Editing a Nanobody Against a Chryseobacterium DUF4878 Protein

A phenylalanine projects from a helix of the target, a DUF4878 domain-containing protein from Chryseobacterium, with a second phenylalanine one turn away. Beside them lie a strand bearing a tyrosine and loops carrying charged residues. The binder is a 125-residue nanobody that meets this site through its three complementarity-determining regions (CDRs).

Target sequence, possibly one domain of the protein: MENQIDLNYENNIAIHIHFFLAFINNFKSQETPLITVVKLISAEEQVDFDVARNYININKVYKDIPENKRKSTWEEFVTFKKNLGKDKKFTNSFKYYDYNIRESINENSSKVEFMSTIPSSKIQSIIYHLELEKKHWIVTSIEYIKRL

Starting nanobody: QVQLVETGGGLVQAGGSLRLSCAASGRTFSLFAMAWFRQAPGTEREFVALIFNRDGAIYADSVKGRFVISRDNDKNMAYLQMNSLKSEDTAIYYCGAADFLFFPSARRASDIDYWGQGTQVTVSS

The predicted pose of the binder on its target:
């Protein structure tokens, strides 16, 4: 417990400092990987695909699907996630407080990992993989890790 | 709880076709991605195809262009149309259902929540 709490505290401080530095850099020209993911999640929750497409490369995320079906596949997945909670009294809204968040950056690639703190969740973690494209971090794959 | 039952397997000559069906019991069929896997003797269960809607189908490279997965949510059915069959397609074919949340990563056997009992497909030369 103490080691886990200390690790989470250190990660939360690092995330806070990172958000502050990213805010300053955003005034100067560039968003962080975490900010890209947050904007993507927000746009998808609003079903605003015109905005969301600025933060995701669906051709890479859905590379195994024929090119002419990638957009409709993405839109259906997003819409289906949003509708899961409507009739069952829970929102499909992403709840950041349900996750410990870790960001890592390695030159032109990065990842943002949301590690579930909810023991009964089917999701152990969600990992967003990003690449730097024309000075912007863009989501290029999404990995859901199932809790065994 | 979901129960899956495959039908449509059998013996077919190379170059022929078969259509596999998977009947699912349950009122929440539309909440699952439906998949087909296959297993030849002495091998691991291998991904064949996955569908979560009419447009969102993914195929293993070895079957692209020959196999077509489809589903009918009104009838709680998933289908695998197999054309231009080859001897290497001989296997037990399993229907699987995965929680929709795990798409697009639901291509591993460990991602499948429910399995059918399997149906044998044998392709003779």
């Amino acid at each position: 417990m103490e080691n886990q709490i200390d690790l989470n505290y250190e990660n939360n401080i690092a995330i806070h400092i990172h958000f502050f530095l990213a805010f300053i850099n955003n005034f100067k020209s560039q968003e962080t990987p975490l900010i890209t993911v947050v904007k993507l999640i927000s746009a998808e929750e609003q079903v605003d695909f015109d905005v969301a497409r600025n933060y995701i490369n669906i051709n890479k995320v859905y590379k195994d699907i024929p090119e002419n079906k990638r957009k409709s596949t993405w839109e259906e997945f997003v819409t289906f996630k949003k509708n899961l909670g409507k009739d069952k009294k829970f929102t499909n809204s992403f709840k950041y407080y349900d996750y410990n968040i870790r960001e890592s950056i390695n030159e032109n690639s990065s990842k943002v990992e949301f590690m579930s703190t909810i023991p009964s969740s089917k999701i152990q973690s969600i990992i967003y993989h990003l690449e730097l494209e024309k000075k912007h971090w863009i989501v290029t794959s999404i990995e859901y890790i199932k809790r065994l | 709880q979901v129960q899956l039952v495959e039908t449509g397997g059998g013996l077919v000559q190379a170059g022929g076709s078969l259509r596999l069906s998977c009947a699912a019991s349950g009122r929440t069929f539309s909440l699952f991605a439906m998949a087909w896997f296959r297993q030849a003797p002495g091998t691991e269960r291998e991904f064949v195809a996955l569908i979560f809607n009419r447009d969102g189908a993914i195929y293993a490279d070895s079957v692209k262009g020959r196999f077509v997965i489809s589903r009918d949510n009104d009838k709680n059915m998933a289908y695998l149309q197999m054309n231009s069959l080859k001897s290497e397609d001989t296997a037990i074919y399993y229907c699987g259902a995965a929680d929709f949340l795990f798409f697009p990563s639901a291509r591993r056997a460990s991602d499948i929540d429910y399995w059918g009992q399997g149906t044998q497909v044998t392709v003779s030369s």

Every structure and binding outcome here comes from computation, and none from experiment. Residues are numbered sequentially along each chain, without an antibody numbering scheme. Each step edits the parent, meaning the best design so far, and is compared with it.

Step 1. The edit R107S shortens a CDR3 arginine that lies against target D64 and forms a salt bridge with it. If R107S is tested, it should come out behind the parent. The variant cannot be placed on the target with confidence, so its contacts are unknown. Serine has neither the charge nor the reach of arginine, and loss of the ion pair is the likely cause. R107 stays.

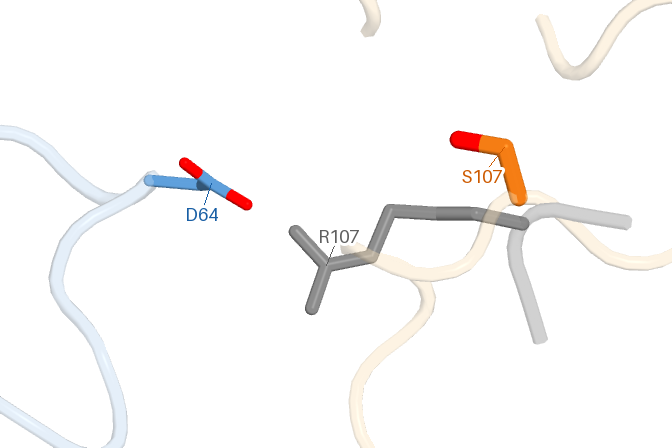
R107S beside target D64, with the old side chain gray, the new one orange and target residues blue, as in every close-up. The close-ups each come from a single predicted structure, whose polar contacts are dashed; the discussion ignores those that don't recur across predictions.

Step 2. The binder is changed by N53Y, at a CDR2 asparagine that only grazes target E76. What follows for predicted binding is enhancement. The tyrosine also only grazes E76, but binder L101 moves from target I123 to K81, and binder P104 meets target F77. The benefit may therefore be indirect, arising from how the loops settle. This variant becomes the parent.

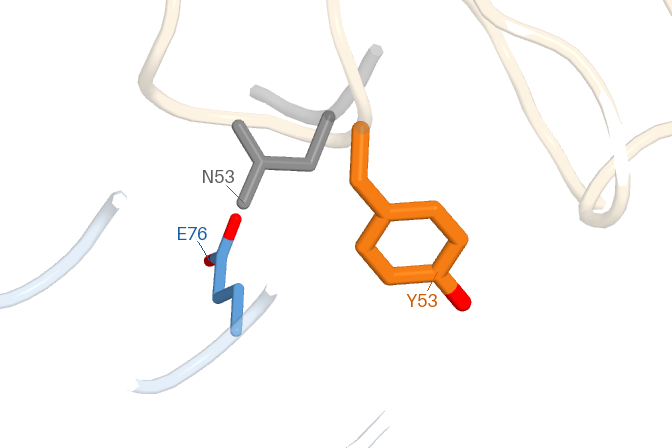
N53Y with target E76.

Step 3. The edit R54K exchanges bases in CDR2, where the arginine forms a salt bridge with target E76. In this mutant, predicted target binding is preserved. A backbone hydrogen bond to E76 takes the place of the salt bridge, apparently an even trade. The parent keeps R54.

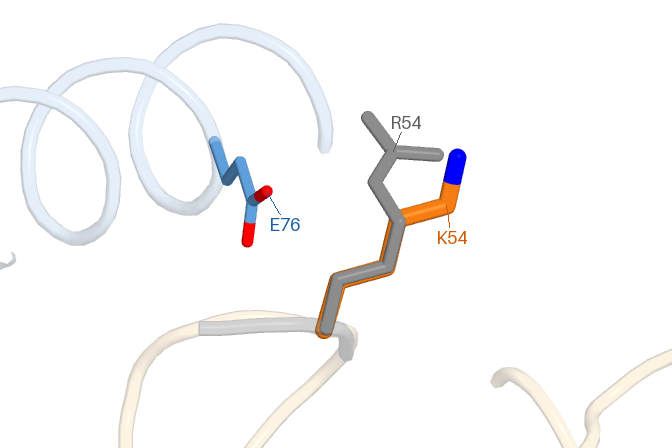
R54K with target E76.

Step 4. The pair Y53W/S105Q replaces the CDR2 tyrosine skimming target E76 and a CDR3 serine skimming target Y144. Under these edits, the interface is predicted to become stronger. W53 rests on target F80, while Q105 lies against Y144 and hydrogen-bonds to its backbone. Binder L101 regains target I123, although binder L31 leaves F80 and P104 leaves F77. Both the larger ring and the longer amide plausibly help, but their shares cannot be separated. Both are carried forward.

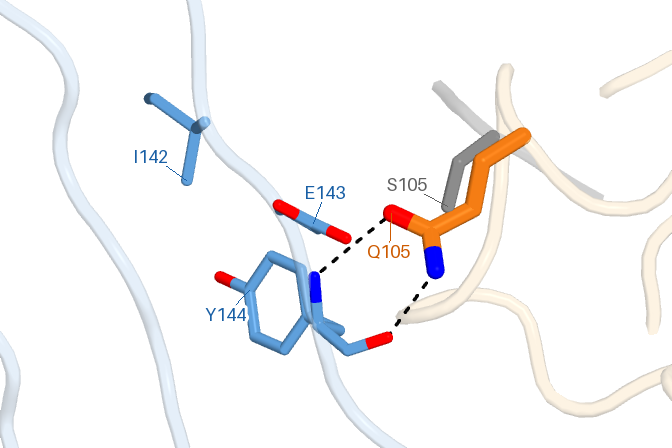
S105Q with target I142, E143 and Y144.

Step 5. The edit D55Y removes a CDR2 aspartate that pairs with target K69 and hydrogen-bonds to target S72. If D55Y is tested, it is expected to trail the parent. The tyrosine merely leans on S72, and a new contact between binder Q105 and target E143 does not compensate. This polar spot probably suits a small carboxylate better than a bulky ring. D55 stays.

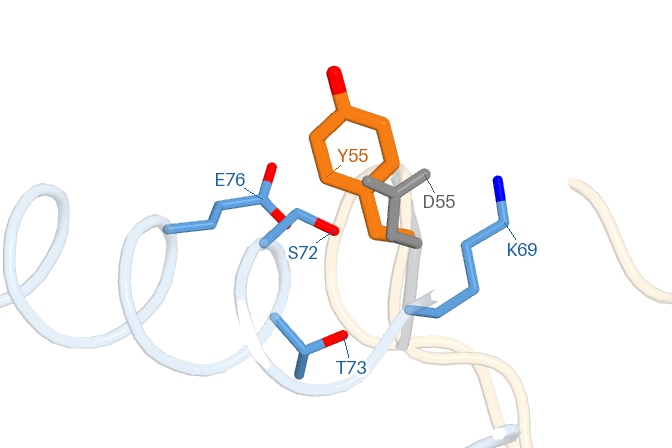
D55Y with target K69, S72, T73 and E76.

Step 6. The binder is changed by F100E, at a CDR3 phenylalanine nestled against target F77, F80, K81 and L84. What follows is a large predicted impairment. The glutamate finds no lasting partner, and neighboring contacts suffer: binder F52 loses target F80, L101 loses target Y144, and L31 trades target F90 for F80. A carboxylate is costly to strip of water, which probably makes it a poor fit for this largely nonpolar patch. The edit is dropped.

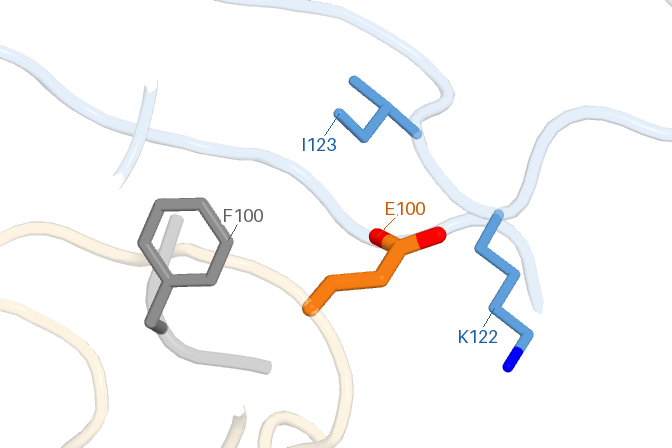
F100E with target K122 and I123, the old binder laid onto the new pose.

Step 7. The edit F100A trims the same ring, with its contacts to target F77, F80, K81 and L84, to a methyl group. In this mutant, predicted target binding is enhanced. A100 touches only F80. Binder D55 settles against target S72, G56 makes a backbone hydrogen bond to target T73, and Q105 bonds to the backbone of target I142. Meanwhile binder W53 leaves F80, and L31 draws back from target L84 and F90. A small nonpolar residue may let the loops seat better, which suggests that glutamate's difficulty is its charge more than the missing ring. A100 enters the parent.

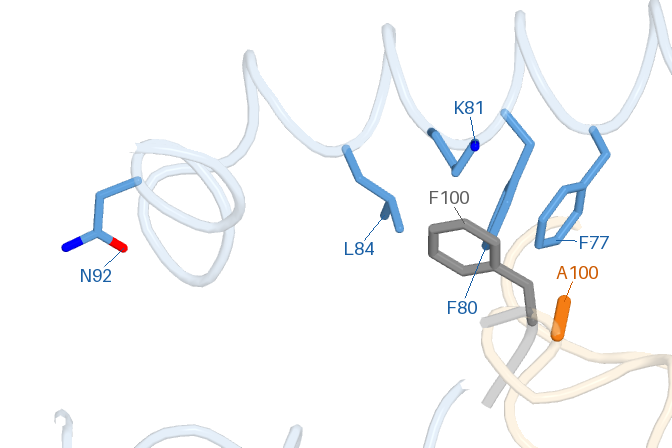
F100A with target F77, F80, K81, L84 and N92.

Step 8. The edit F52Y adds a hydroxyl to a CDR2 ring that sits against target E76, F77 and F80. Under F52Y, the interface is predicted to become much weaker. The tyrosine holds no stable contact, although binder W53 moves onto F77 and F80 and binder R107 lies against target D64. The likely explanation is that this space cannot accommodate a longer ring with a polar tip. The parent is unchanged.

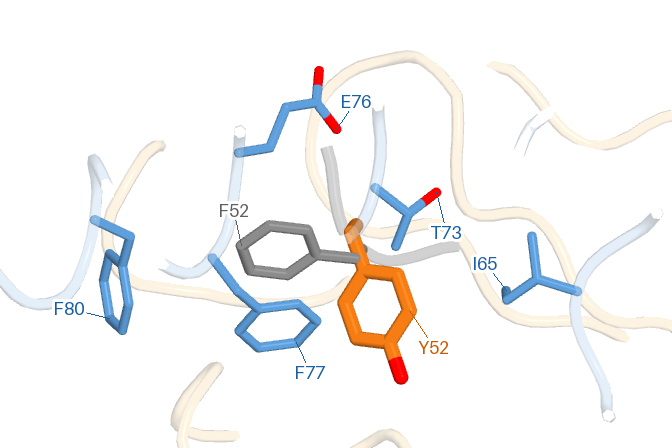
F52Y with target I65, T73, E76, F77 and F80.

Step 9. The pair S30M/L101F alters a CDR1 serine at the fringe of target F80 and a CDR3 leucine lying on target I123 and Y144. If tested, the pair should fall behind the parent. M30 remains at the fringe, while F101 keeps the leucine's partners and adds target K81 and F90. Binder R54 and Q105 also gain contacts. These additions do not explain the decline, and neither edit can be blamed alone. Both are dropped.

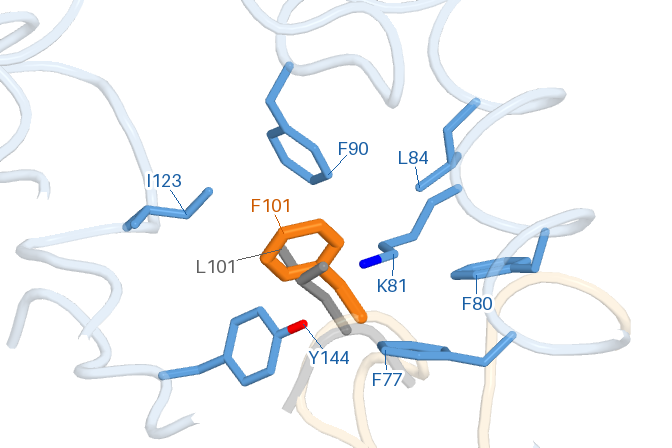
L101F with target F77, F80, K81, L84, F90, I123 and Y144.

Step 10. The binder is changed by F52E/G56S/L101R. In the parent, F52 contacts target E76, F77 and F80, G56 makes a backbone hydrogen bond to target T73, and L101 contacts target I123 and Y144. What follows for predicted binding is severe impairment, and no reliable model of the complex emerges. Two charges on largely nonpolar surfaces, one of them near the like charge of E76, could be responsible, as could the loss of glycine's backbone freedom. None of the three is kept.

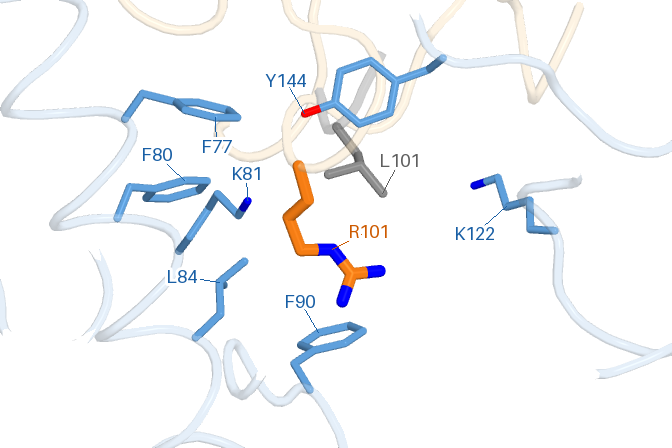
L101R with target F77, F80, K81, L84, F90, K122 and Y144.

Step 11. The edit P104G replaces a CDR3 proline that has no persistent target contact in this parent. In the mutant, predicted binding is preserved. Glycine likewise stays clear of the target, while binder R107 comes to lie against target D64. The loop apparently does not depend on proline's rigidity. The parent retains P104.

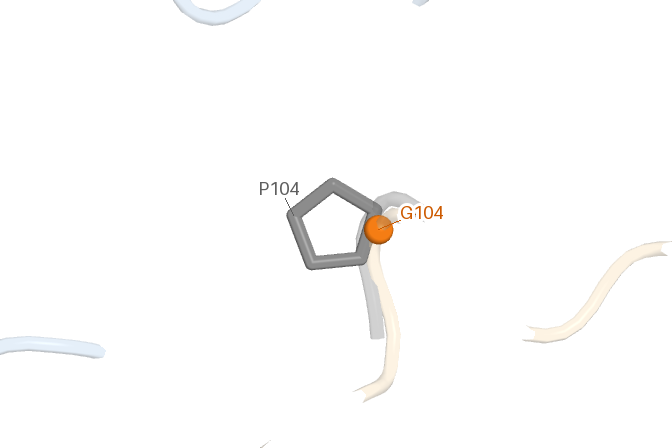
P104G, with no target residue close enough to be drawn.

Step 12. The edit Q105R replaces the CDR3 glutamine that hydrogen-bonds to the backbone of target I142. Under Q105R, the modelled interface becomes weaker. Arginine lies along target E143 and forms a salt bridge with it, but the backbone bond is gone. An ion pair at the surface competes with water and may be worth less than a well-placed amide. Q105 stays.

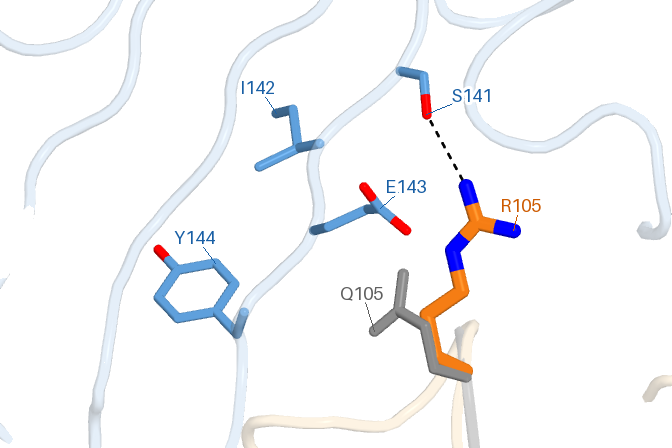
Q105R with target S141, I142, E143 and Y144.

Step 13. The edit R54K is now made in a parent whose CDR2 arginine only brushes target E76. If tested, it should come out level with the parent. Lysine again gives a backbone hydrogen bond to E76, and either base seems adequate here. R54 remains.

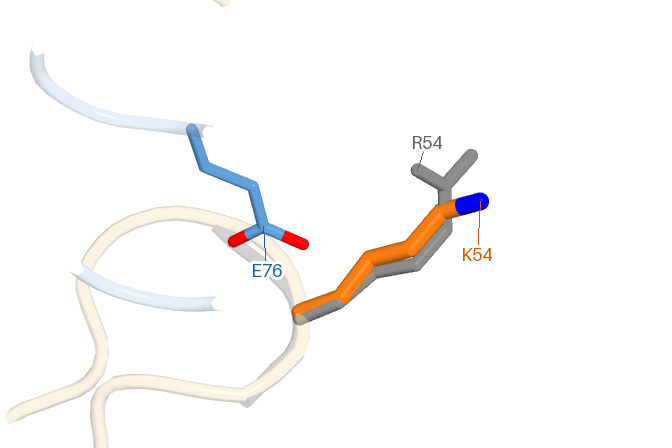
R54K with target E76.

Step 14. The binder is changed by Q105Y, at the glutamine bonded to the backbone of target I142. What follows for predicted binding is impairment. Tyrosine keeps that bond, adds one to target S141 and lies against target I142 and E143, while binder D55 loses its close fit with target S72. The local contacts do not explain the result, though the rigid ring may shift the binder at a cost to CDR2. Glutamine is retained.

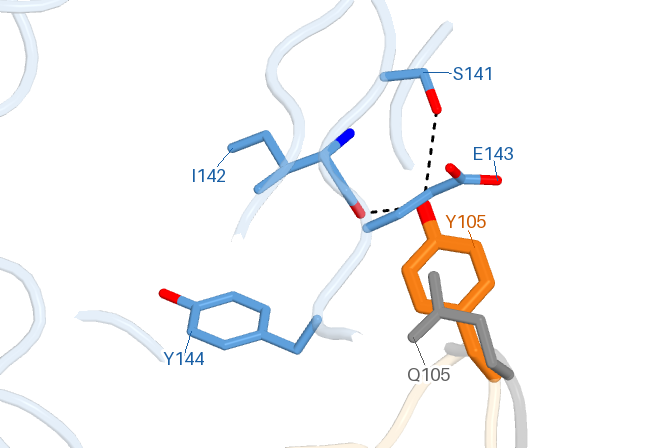
Q105Y with target S141, I142, E143 and Y144.

Step 15. The edits L31N/F52A/A57T/A98V span all three CDRs. L31 grazes target F80 and L84, F52 sits against target E76, F77 and F80, A57 skirts target D64, I65 and P66, and A98 has no lasting contact. In this mutant, predicted target binding is enhanced. N31 rests on F80, while A52 only brushes E76, T57 remains peripheral and V98 just reaches target K146. Binder W53 takes up F77 and F80, and D55 gains a backbone hydrogen bond to target T73. Shrinking position 52 may give the tryptophan room, but no single edit can claim the gain. All four are carried forward.

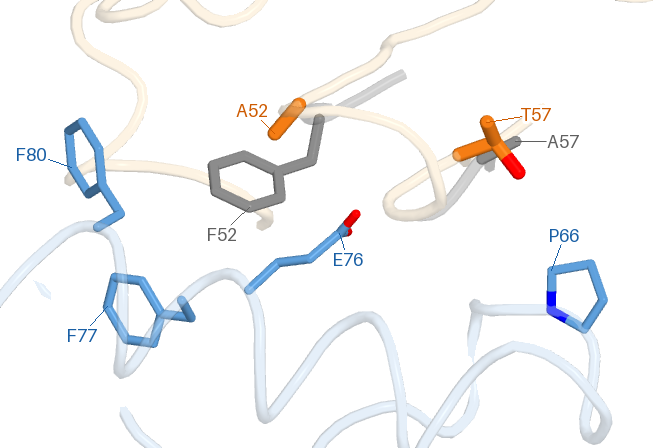
F52A and A57T with target P66, E76, F77 and F80.

Step 16. The set R54K/P104G/I112W changes the CDR2 arginine, now joined to target E76 by a salt bridge and a backbone hydrogen bond, and two CDR3 residues that make no regular target contact. Under these edits, the interface is predicted to become stronger. K54 keeps only the backbone bond, and G104 and W112 stay off the target. Binder L101 gains target L84, while F103 shifts from target I65 to Y62 and F77, suggesting a reshaped CDR3. R54K and P104G are each neutral in earlier parents, but that does not establish I112W as the cause. All three enter the parent.

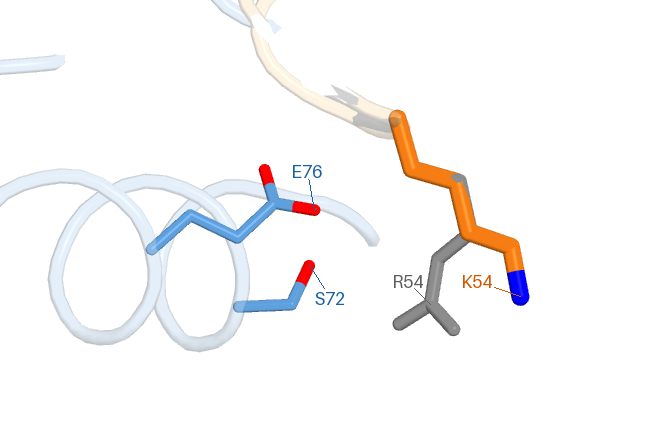
R54K with target S72 and E76.

Step 17. The pair L101F/F103K alters two CDR3 residues: L101 lies against target F80, L84, I123 and Y144, and F103 against target Y62, T73 and F77. If tested, the pair should come out far behind the parent. The complex can no longer be modelled with confidence. Lysine would bring a charge among aromatic rings, and phenylalanine may crowd the leucine's space, so either or both could be at fault. Neither is kept.

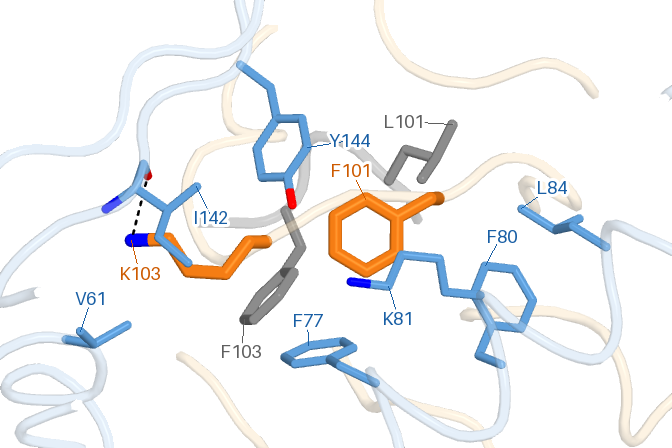
L101F and F103K with target V61, F77, F80, K81, L84, I142 and Y144.

Step 18. The binder is changed by N31R, at the CDR1 asparagine resting on target F80. The prediction is no net effect on binding. Arginine reaches target L84 but brings its charge near target K122, so added contact and repulsion may cancel. N31 stays.

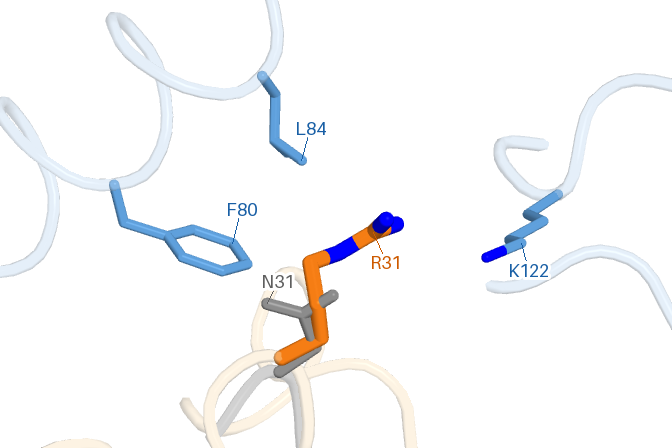
N31R with target F80, L84 and K122.

The best design is the product of step 16. It carries L31N/F52A/N53W/R54K/A57T/A98V/F100A/P104G/S105Q/I112W, has a confidently modelled interface, and is predicted to bind far better than the starting nanobody.

Final nanobody: QVQLVETGGGLVQAGGSLRLSCAASGRTFSNFAMAWFRQAPGTEREFVALIAWKDGTIYADSVKGRFVISRDNDKNMAYLQMNSLKSEDTAIYYCGAVDALFFGQARRASDWDYWGQGTQVTVSS

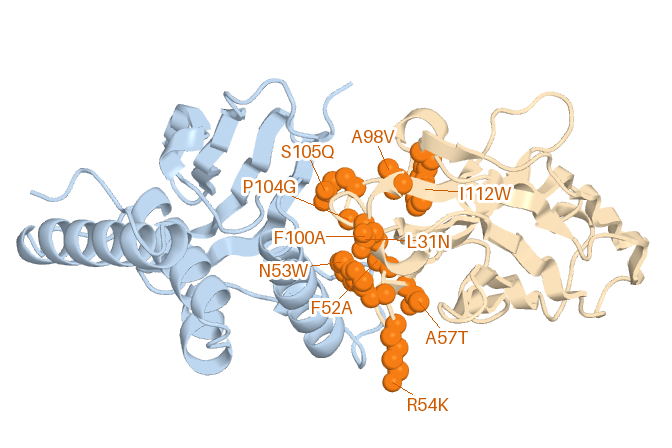
The final complex, with the target pale blue, the binder pale orange and side chains that differ from the start as orange spheres.

For this target, the predictions favor a nonpolar center that is covered without being crowded. Binder W53 lies over target F77 and F80, L101 spans target F80, L84, I123 and Y144, and F103 meets target Y62, T73 and F77. Alanine is preferred at binder position 100 and fits at 52 in the presence of W53. Binder F102 along the target strand and I58 against target D64 and I65 extend the surface, though neither is varied.

Around this center, the predictions favor matched polar groups: arginine at binder 107 for target D64, aspartate at 55 near target K69 and S72, and glutamine at 105 for the backbone of target I142 and Y144. Binder D99 and D113, also unvaried, pair with target K122 and K146. Position 54 accepts either arginine or lysine, 31 asparagine or arginine, and 104 proline or glycine.

The predictions disfavor glutamate at binder 100, serine at 107, tyrosine at 52, 55 or 105, and arginine at 105. Charges at 52, 101 or 103 and phenylalanine at 101 are also suspect, although they appear only alongside other edits.